Target, a GP-PDE domain-containing protein: MPSQLMAIAHRAGNDTAGLRAALDAGVDLVEADIHIFKGALEVRHLKRLGPGWLWDKWVLVRRRDIVLPELYEVLAAADGDHRLMLDLKGPAAALAPRVAALLREVAPEAPITICTKHWGMLDAFEDPVRRVLSASNRFTLRRLRARVRSQPAYGVSIRRQLLTPAVVAELRESVEVVMVWPVDTPEALAHARHLGVSAVISKNLDLLRGVMASWGDGG

Starting minibinder: SDKDEAIRRGFEALDELMEMKERGELTPEQIQAVNALALALVYLRGEYDDEDEEEEEMLANIDLYEIADILADNEDIKDAVEEVARLVN

Predicted starting complex, target first:
């Protein structure tokens, strides 16, 4: 188990400038959202709406009006840095095998982290890839707790508001790291520390700099 | 199928409305109607990500019956929105 709280940059890997900024700041992992669309491994938080649109909350854009990075470009921009967490989005069966094939080709011995709410996708990955199960609601959390108890894993990534210190302690018996999101404010960080988690996932790089600055204080 | 056709017409209506919006041809109420149509289409055919409870609440509270009336000046768009509304209930 890590002795200090890990700093994970949420969605910063969804563009190459954000990726480099977070890596240069020294975070433990940079998170990126991976989709598959017509054979391309697209990197985006924007969600598909039919063949021609992408959306996220009240944001609605035509696909033809934007250029999306693909995973190979993100890996190239990382320039051999393995501090990546790839969140595999959506239920498409081709996603995980395509990501696994690309990682075997360009980073064959790298301990890249794969995270997903679609736990079966993790079966496409082998050591040294670090496999993380994600849960965002109470129903899937209950199933996740049973799943890691029977089949221990590297980690879990869970919506912060679903957890208590007791549940975190239980999970730590089955996994090396417990990651929580969102942690975008000092109040959320204080709550995450109270929970006893291993890692915080934050869109707030300044907050993460504060976390990293404390690494020497607690020992 | 009739469902697939209604959804396709819904996307065609969304394309036309977005062109009108870009030309400054929609009132603020009609812009909100465009957002509601987009959410209905998300409900019917979109990818979801349950990381954001706000998005779940937005989808749970779609109200399209007023939307068709606000867009009534274009009968093809109104018809398309009403067809999508019937699918969402």
């Amino acid at each position: 188990m890590p002795s200090q709280l890990m700093a994970i940059a949420h969605r910063a890997g969804n563009d190459t400038a954000g990726l480099r900024a977070a890596l240069d700041a020294g975070v433990d992992l940079v998170e990126a959202d991976i989709h598959i669309f017509k054979g391309a491994l697209e990197v985006r938080h924007l969600k598909r709406l039919g063949p021609g649109w992408l959306w996220d909350k009240w944001v609605l854009v035509r696909r033809r009006d934007i250029v999306l990075p693909e995973l190979y470009e993100v890996l190239a921009a990382a320039d051999g840095d393995h501090r990546l967490m790839l969140d595999l989005k959506g239920p498409a069966a081709a996603l995980a095998p395509r990501v696994a094939a690309l990682l075997r080709e360009v980073a064959p011995e790298a301990p890249i982290t794969i995270c997903t709410k679609h736990w079966g996708m993790l079966d496409a990955f082998e050591d040294p890839v670090r496999r993380v199960l994600s849960a965002s609601n109470r129903f899937t959390l209950r199933r996740l707790r049973a799943r890691v108890r029977s089949q221990p894993a590297y980690g879990v990534s869970i919506r912060r508001q679903l957890l208590t210190p007791a549940v975190v302690a239980e999970l730590r018996e089955s996994v090396e790291v417990v990651m929580v999101w969102p942690v975008d404010t000092p109040e959320a960080l204080a709550h995450a520390r109270h929970l006893g988690v291993s890692a915080v996932i934050s869109k707030n790089l300044d907050l993460l700099r504060g976390v990293m600055a404390s690494w020497g204080d607690g020992g | 199928s009739d469902k697939d056709e209604a959804i396709r017409r819904g996307f065609e209506a969304l394309d036309e409305l977005m062109e009108m919006k870009e030309r400054g041809e929609l009132t603020p109420e009609q812009i909100q109607a465009v957002n509601a149509l987009a959410l209905a289409l998300v409900y019917l055919r979109g990818e979801y990500d349950d990381e954001d409870e706000e998005e779940e609440e937005m989808l749970a509270n779609i109200d399209l019956y007023e939307i068709a009336d606000i867009l009534a000046d274009n009968e093809d768009i109104k018809d398309a929105v009403e067809e999508v509304a019937r699918l969402v209930n």

All structures and binding outcomes here are computer predictions, not measurements.

## Design 1: A38->S + E55->N

This pair was predicted to bind worse than the starting binder, which remained the template (the best design so far). Binder A38, in helix 2, had only grazed target L49 and L60. Binder E55, in helix 3, had formed a salt bridge with target K47, packed against W55 and K57, and hydrogen-bonded to the K57 backbone. The mutant could not be placed reliably, so its contacts were unknown.

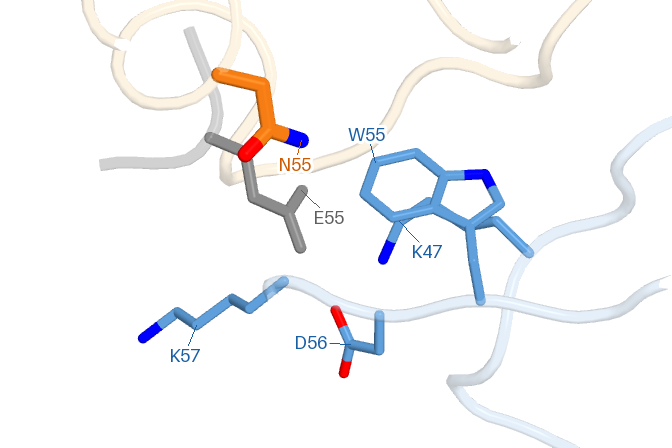
E55->N beside target K47, W55, D56 and K57, with the old side chain gray, the new one orange and target residues blue. The close-ups each come from a single predicted structure, whose polar contacts are dashed; a bond that most other predictions lack is treated as absent in the text.

## Design 2: F11->V + D73->T

Predicted affinity rose, and this design became the template. In binder helix 1, F11 had rested on target L49, G50 and W53, which valine hardly reached. Binder loop position 73 made no lasting contact either way. Helix 2 gained packing against target K47, L49 and W55, so removing the bulky ring may have let it settle closer, although neither mutation was tested alone.

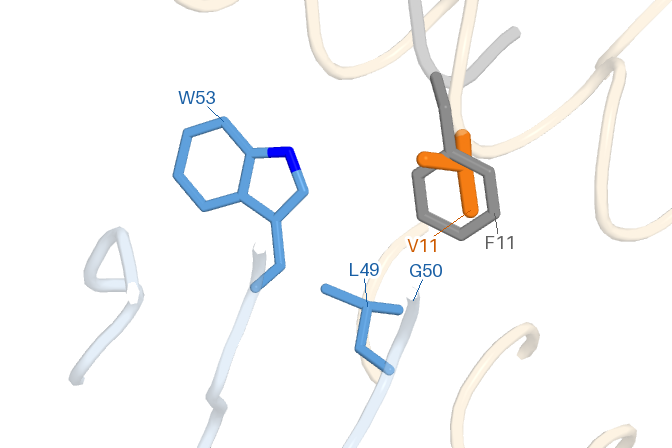
F11->V with target L49, G50 and W53.

## Design 3: E51->D + E55->I

The modelled interaction got weaker, and both mutations were dropped. Binder E51, in the acidic loop after helix 2, had paired with target R11, K89 and K117, hydrogen-bonded to H45 and lain against W181. The shorter aspartate kept only R11 of these and picked up K47. Isoleucine at binder position 55 lost the packing on target W55 and K57 and the hydrogen bond to the K57 backbone.

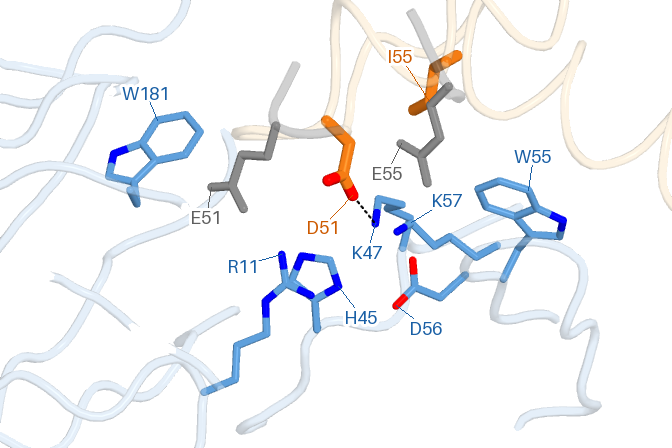
E51->D + E55->I with target R11, H45, K47, W55, D56, K57 and W181.

## Design 4: G46->A + E47->Q

The calculation disfavored this pair of loop mutations. Binder G46 had brushed target P91, whereas alanine made no stable contact. Binder E47 had packed on target R48, and the neutral glutamine shifted to K47. Losing either glycine's flexibility or a negative charge beside basic target residues could have been responsible.

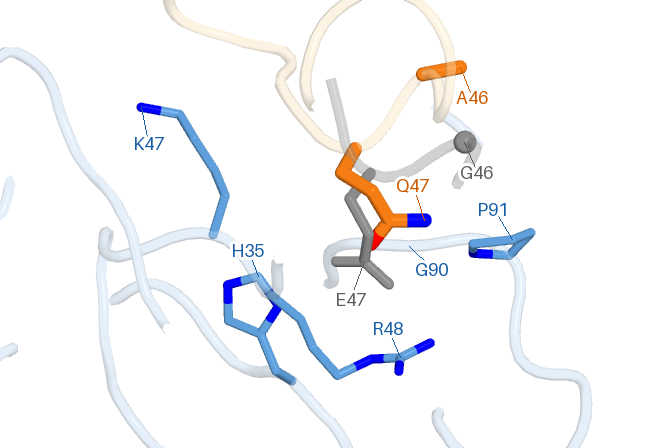
G46->A + E47->Q with target H35, K47, R48, G90 and P91.

## Design 5: E55->L

This single mutant was expected to be a much weaker binder, and no dependable pose emerged. Leucine's side chain could not reproduce binder E55's hydrogen bond to the backbone of target K57. Together with the asparagine and isoleucine results, this suggested that glutamate's reach and charge suited the site, despite the nearby negative charge of target D56.

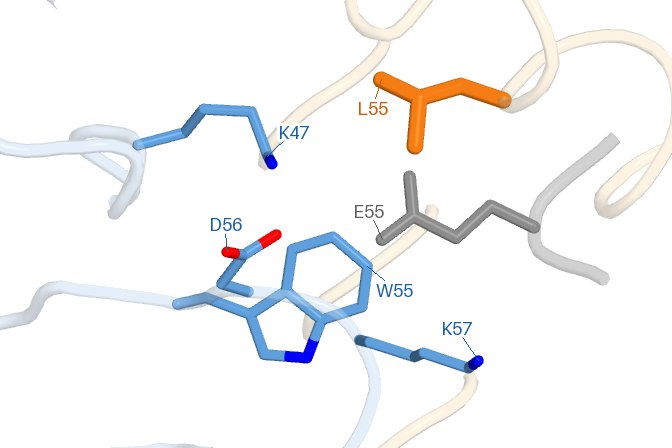
E55->L laid onto the template's pose, with target K47, W55, D56 and K57.

## Design 6: N35->S + D49->M

Predicted affinity fell sharply, and the binder's placement became uncertain. In helix 2, binder N35 had hydrogen-bonded to target W55 and the K57 backbone while packing on W58. Binder loop residue D49 had formed salt bridges with target K47 and K89 and a hydrogen bond to H45. Serine may have been too short, and methionine had no charge to offer the lysines.

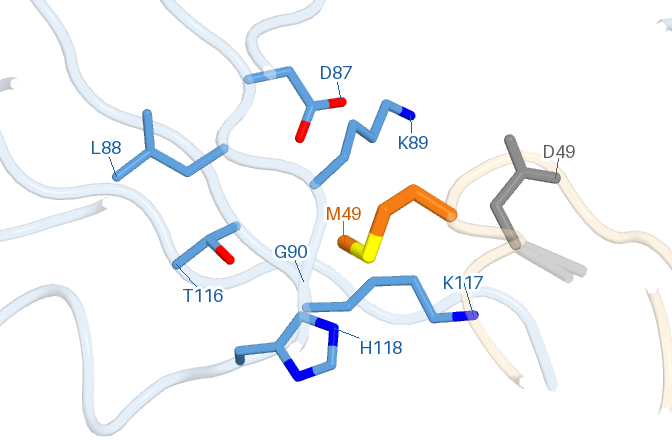
D49->M with target D87, K89, K117, H118 and their neighbors.

## Design 7: R45->E + M58->R

The modelled interaction became much stronger, and both mutations entered the template. Binder R45, in helix 2, had held a positive charge next to target R48. Glutamate instead formed a salt bridge with R48 and a hydrogen bond to the target G50 backbone, and binder E47 also paired with R48. Binder position 58, in helix 3, packed on target W58 before and after. Turning repulsion into attraction was the likelier explanation, though it was not isolated.

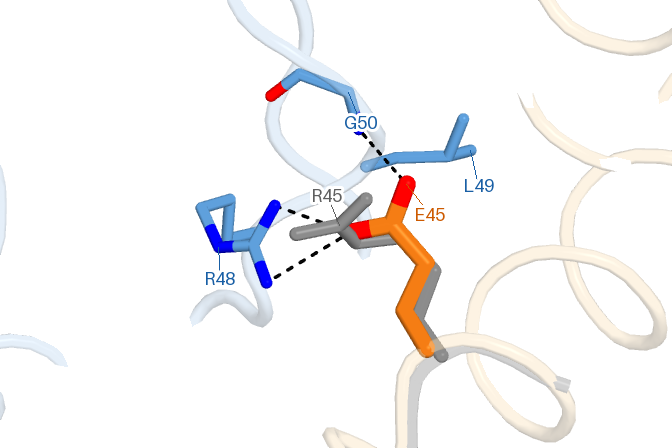
R45->E with target R48, L49 and G50.

## Design 8: L39->M + D49->P

This design was predicted to bind far worse and was discarded. Methionine at binder position 39, in helix 2, kept leucine's contact with target W55 and added W58. Proline at binder position 49, however, lost the salt bridges to target K89 and K117, and binder E47 let go of target R48. Proline probably both removed a useful charge and constrained the loop.

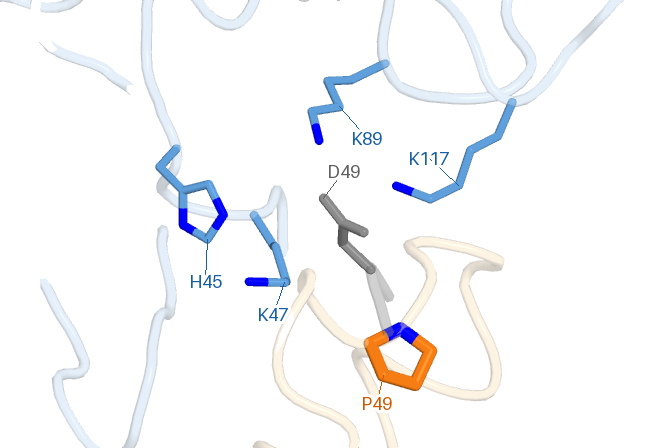
D49->P with target H45, K47, K89 and K117.

## Design 9: V42->H

On its own, this mutation lowered predicted affinity steeply. Binder V42, in helix 2, had nestled against target K47, L49 and W55. Histidine lost L49, while binder N35 lost its bond to the target K57 backbone and binder E47 its packing on target K47 and R48. A larger, polar ring apparently fitted poorly in a spot suited to a compact hydrophobic group.

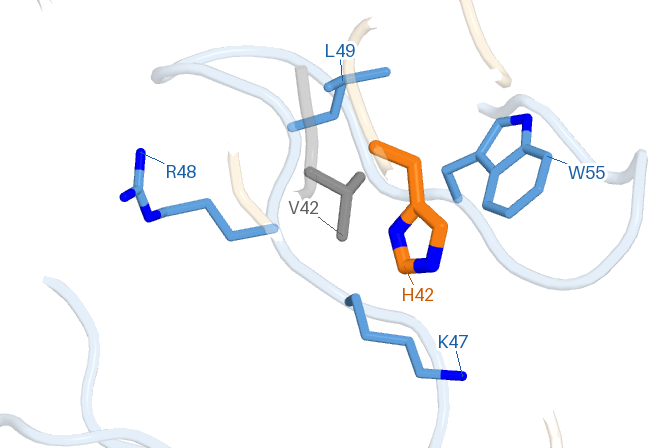
V42->H with target K47, R48, L49 and W55.

## Design 10: L14->I

The calculation favored this mutation, and it was carried into the template. In binder helix 1, leucine had touched target L49, W53 and L60, while isoleucine retained only W53. Elsewhere, binder N35 gained a hydrogen bond to target W55, and binder D49 packed on target K89. Other contacts were lost, so the contacts did not clearly explain the gain.

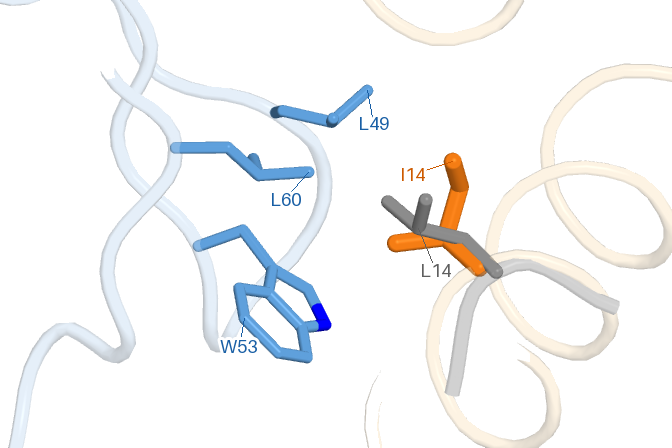
L14->I with target L49, W53 and L60.

## Design 11: N35->A + G46->I

A much weaker binder was expected from this pair. Alanine at binder position 35 gave up the hydrogen bonds to target W55 and the K57 backbone, along with the packing on W58. Isoleucine at binder position 46 did pack on target P91, but binder E47 traded its salt bridge with target R48 for one with R44. Either mutation could have contributed.

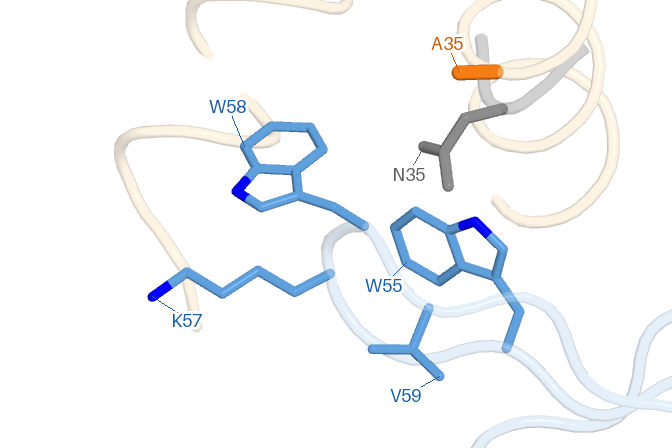
N35->A with target W55, K57, W58 and V59.

## Design 12: N35->H + E51->D

Predicted affinity was essentially unchanged, and the template stayed. Histidine at binder position 35 preserved both of asparagine's hydrogen bonds and extended its packing from target W58 to V59 and L60. Aspartate at binder position 51 kept target K117 and W181 but lost R11, K89 and H45. A gain may have offset a loss, or both mutations may have mattered little.

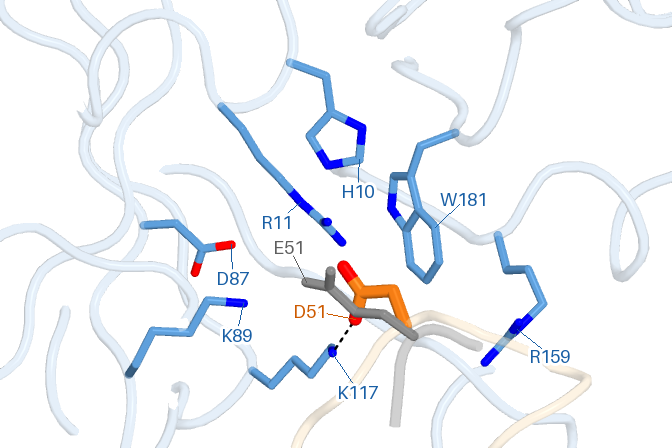
E51->D with target R11, D87, K89, K117 and W181.

## Design 13: E45->K + G46->A

The modelled interaction weakened greatly. Binder E45 had paired with target R48, packed on L49 and bonded to the G50 backbone, but lysine made only glancing contact with R48 and L49. Alanine at binder position 46 again had no consistent partner, and binder N35 lost both hydrogen bonds. Like the original arginine, lysine was plausibly repelled by target R48, though the alanine may have shared the blame.

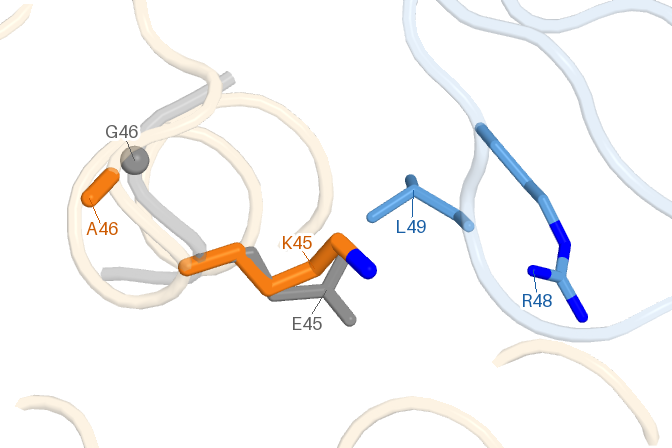
E45->K + G46->A with target R48 and L49, the template laid onto the new pose.

## Design 14: V42->T + D49->Y

These mutations were predicted to bind worse than the template. Threonine at binder position 42, similar to valine in shape but more polar, kept target L49 and W55 and lost K47. Tyrosine at binder position 49 still lay against target K89 but could not form the salt bridges to K89 and K117. As with methionine and proline, the missing charge was a likely cost.

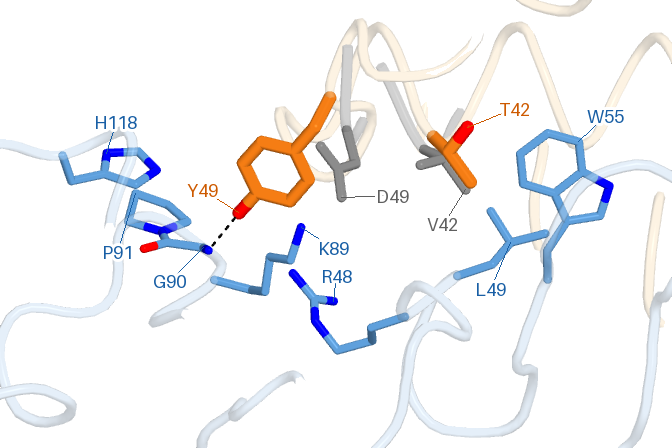
V42->T + D49->Y with target R48, L49, W55, K89, P91 and H118.

## Design 15: G46->N + E54->G

The calculation strongly disfavored this combination. Asparagine at binder position 46 gained a hydrogen bond to the backbone of target R48. Glycine at binder position 54 removed a salt bridge to target K57 and may have loosened helix 3. Binder N35 also lost its hydrogen bonds to target W55 and K57.

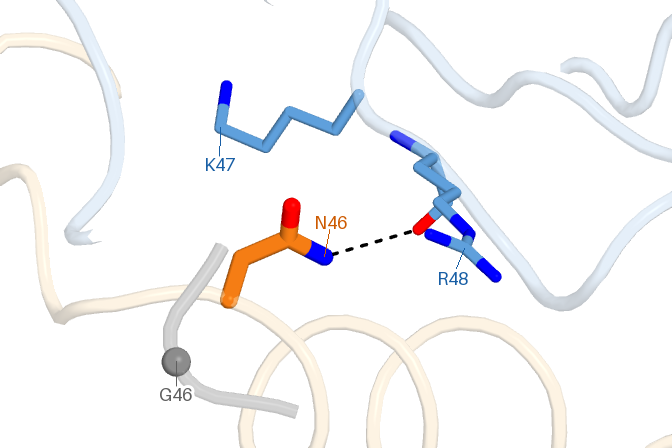
G46->N with target K47 and R48.

## The final design

Design 10 was the best overall and was predicted to bind far better than the start, with a confidently modelled interface. It carried F11->V + L14->I + R45->E + M58->R + D73->T.

Final sequence: SDKDEAIRRGVEAIDELMEMKERGELTPEQIQAVNALALALVYLEGEYDDEDEEEEERLANIDLYEIADILATNEDIKDAVEEVARLVN

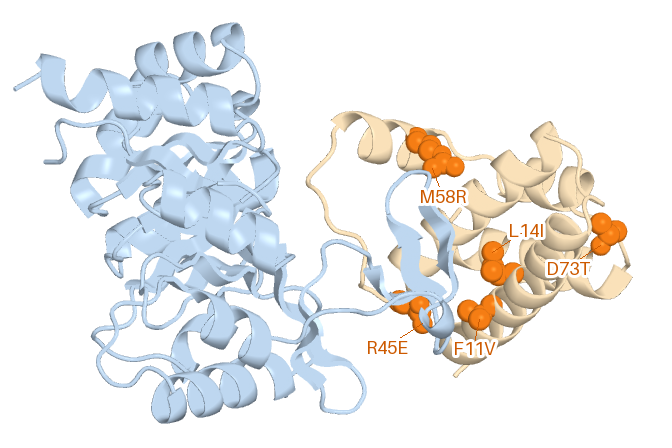
The final complex, with the target pale blue, the binder pale orange and the mutated side chains as orange spheres.

## What the predictions favored

The predictions favored compact hydrophobic side chains against the target patch formed by L49, W53, W55 and L60. Valine at binder position 42 beat histidine alone and threonine in a pair, isoleucine beat leucine at 14, and valine at 11 belonged to a favored pair. Binder position 35 appeared to need a side chain able to hydrogen-bond to target W55 and the K57 backbone, as asparagine and histidine did.

The target's basic residues favored acidic partners: binder E45 and E47 for target R48, binder D49 and E51 for target K89 and K117, and binder E54 and E55 around target K57. Glutamate at binder position 51 reached more partners than aspartate, including target R11, though its advantage was uncertain.

The changes to avoid were a positive charge at binder position 45, uncharged residues at 49 or 55, a bulky polar ring at 42, and very short side chains at 35. Every design that replaced binder G46 was also disfavored, though always alongside a second mutation.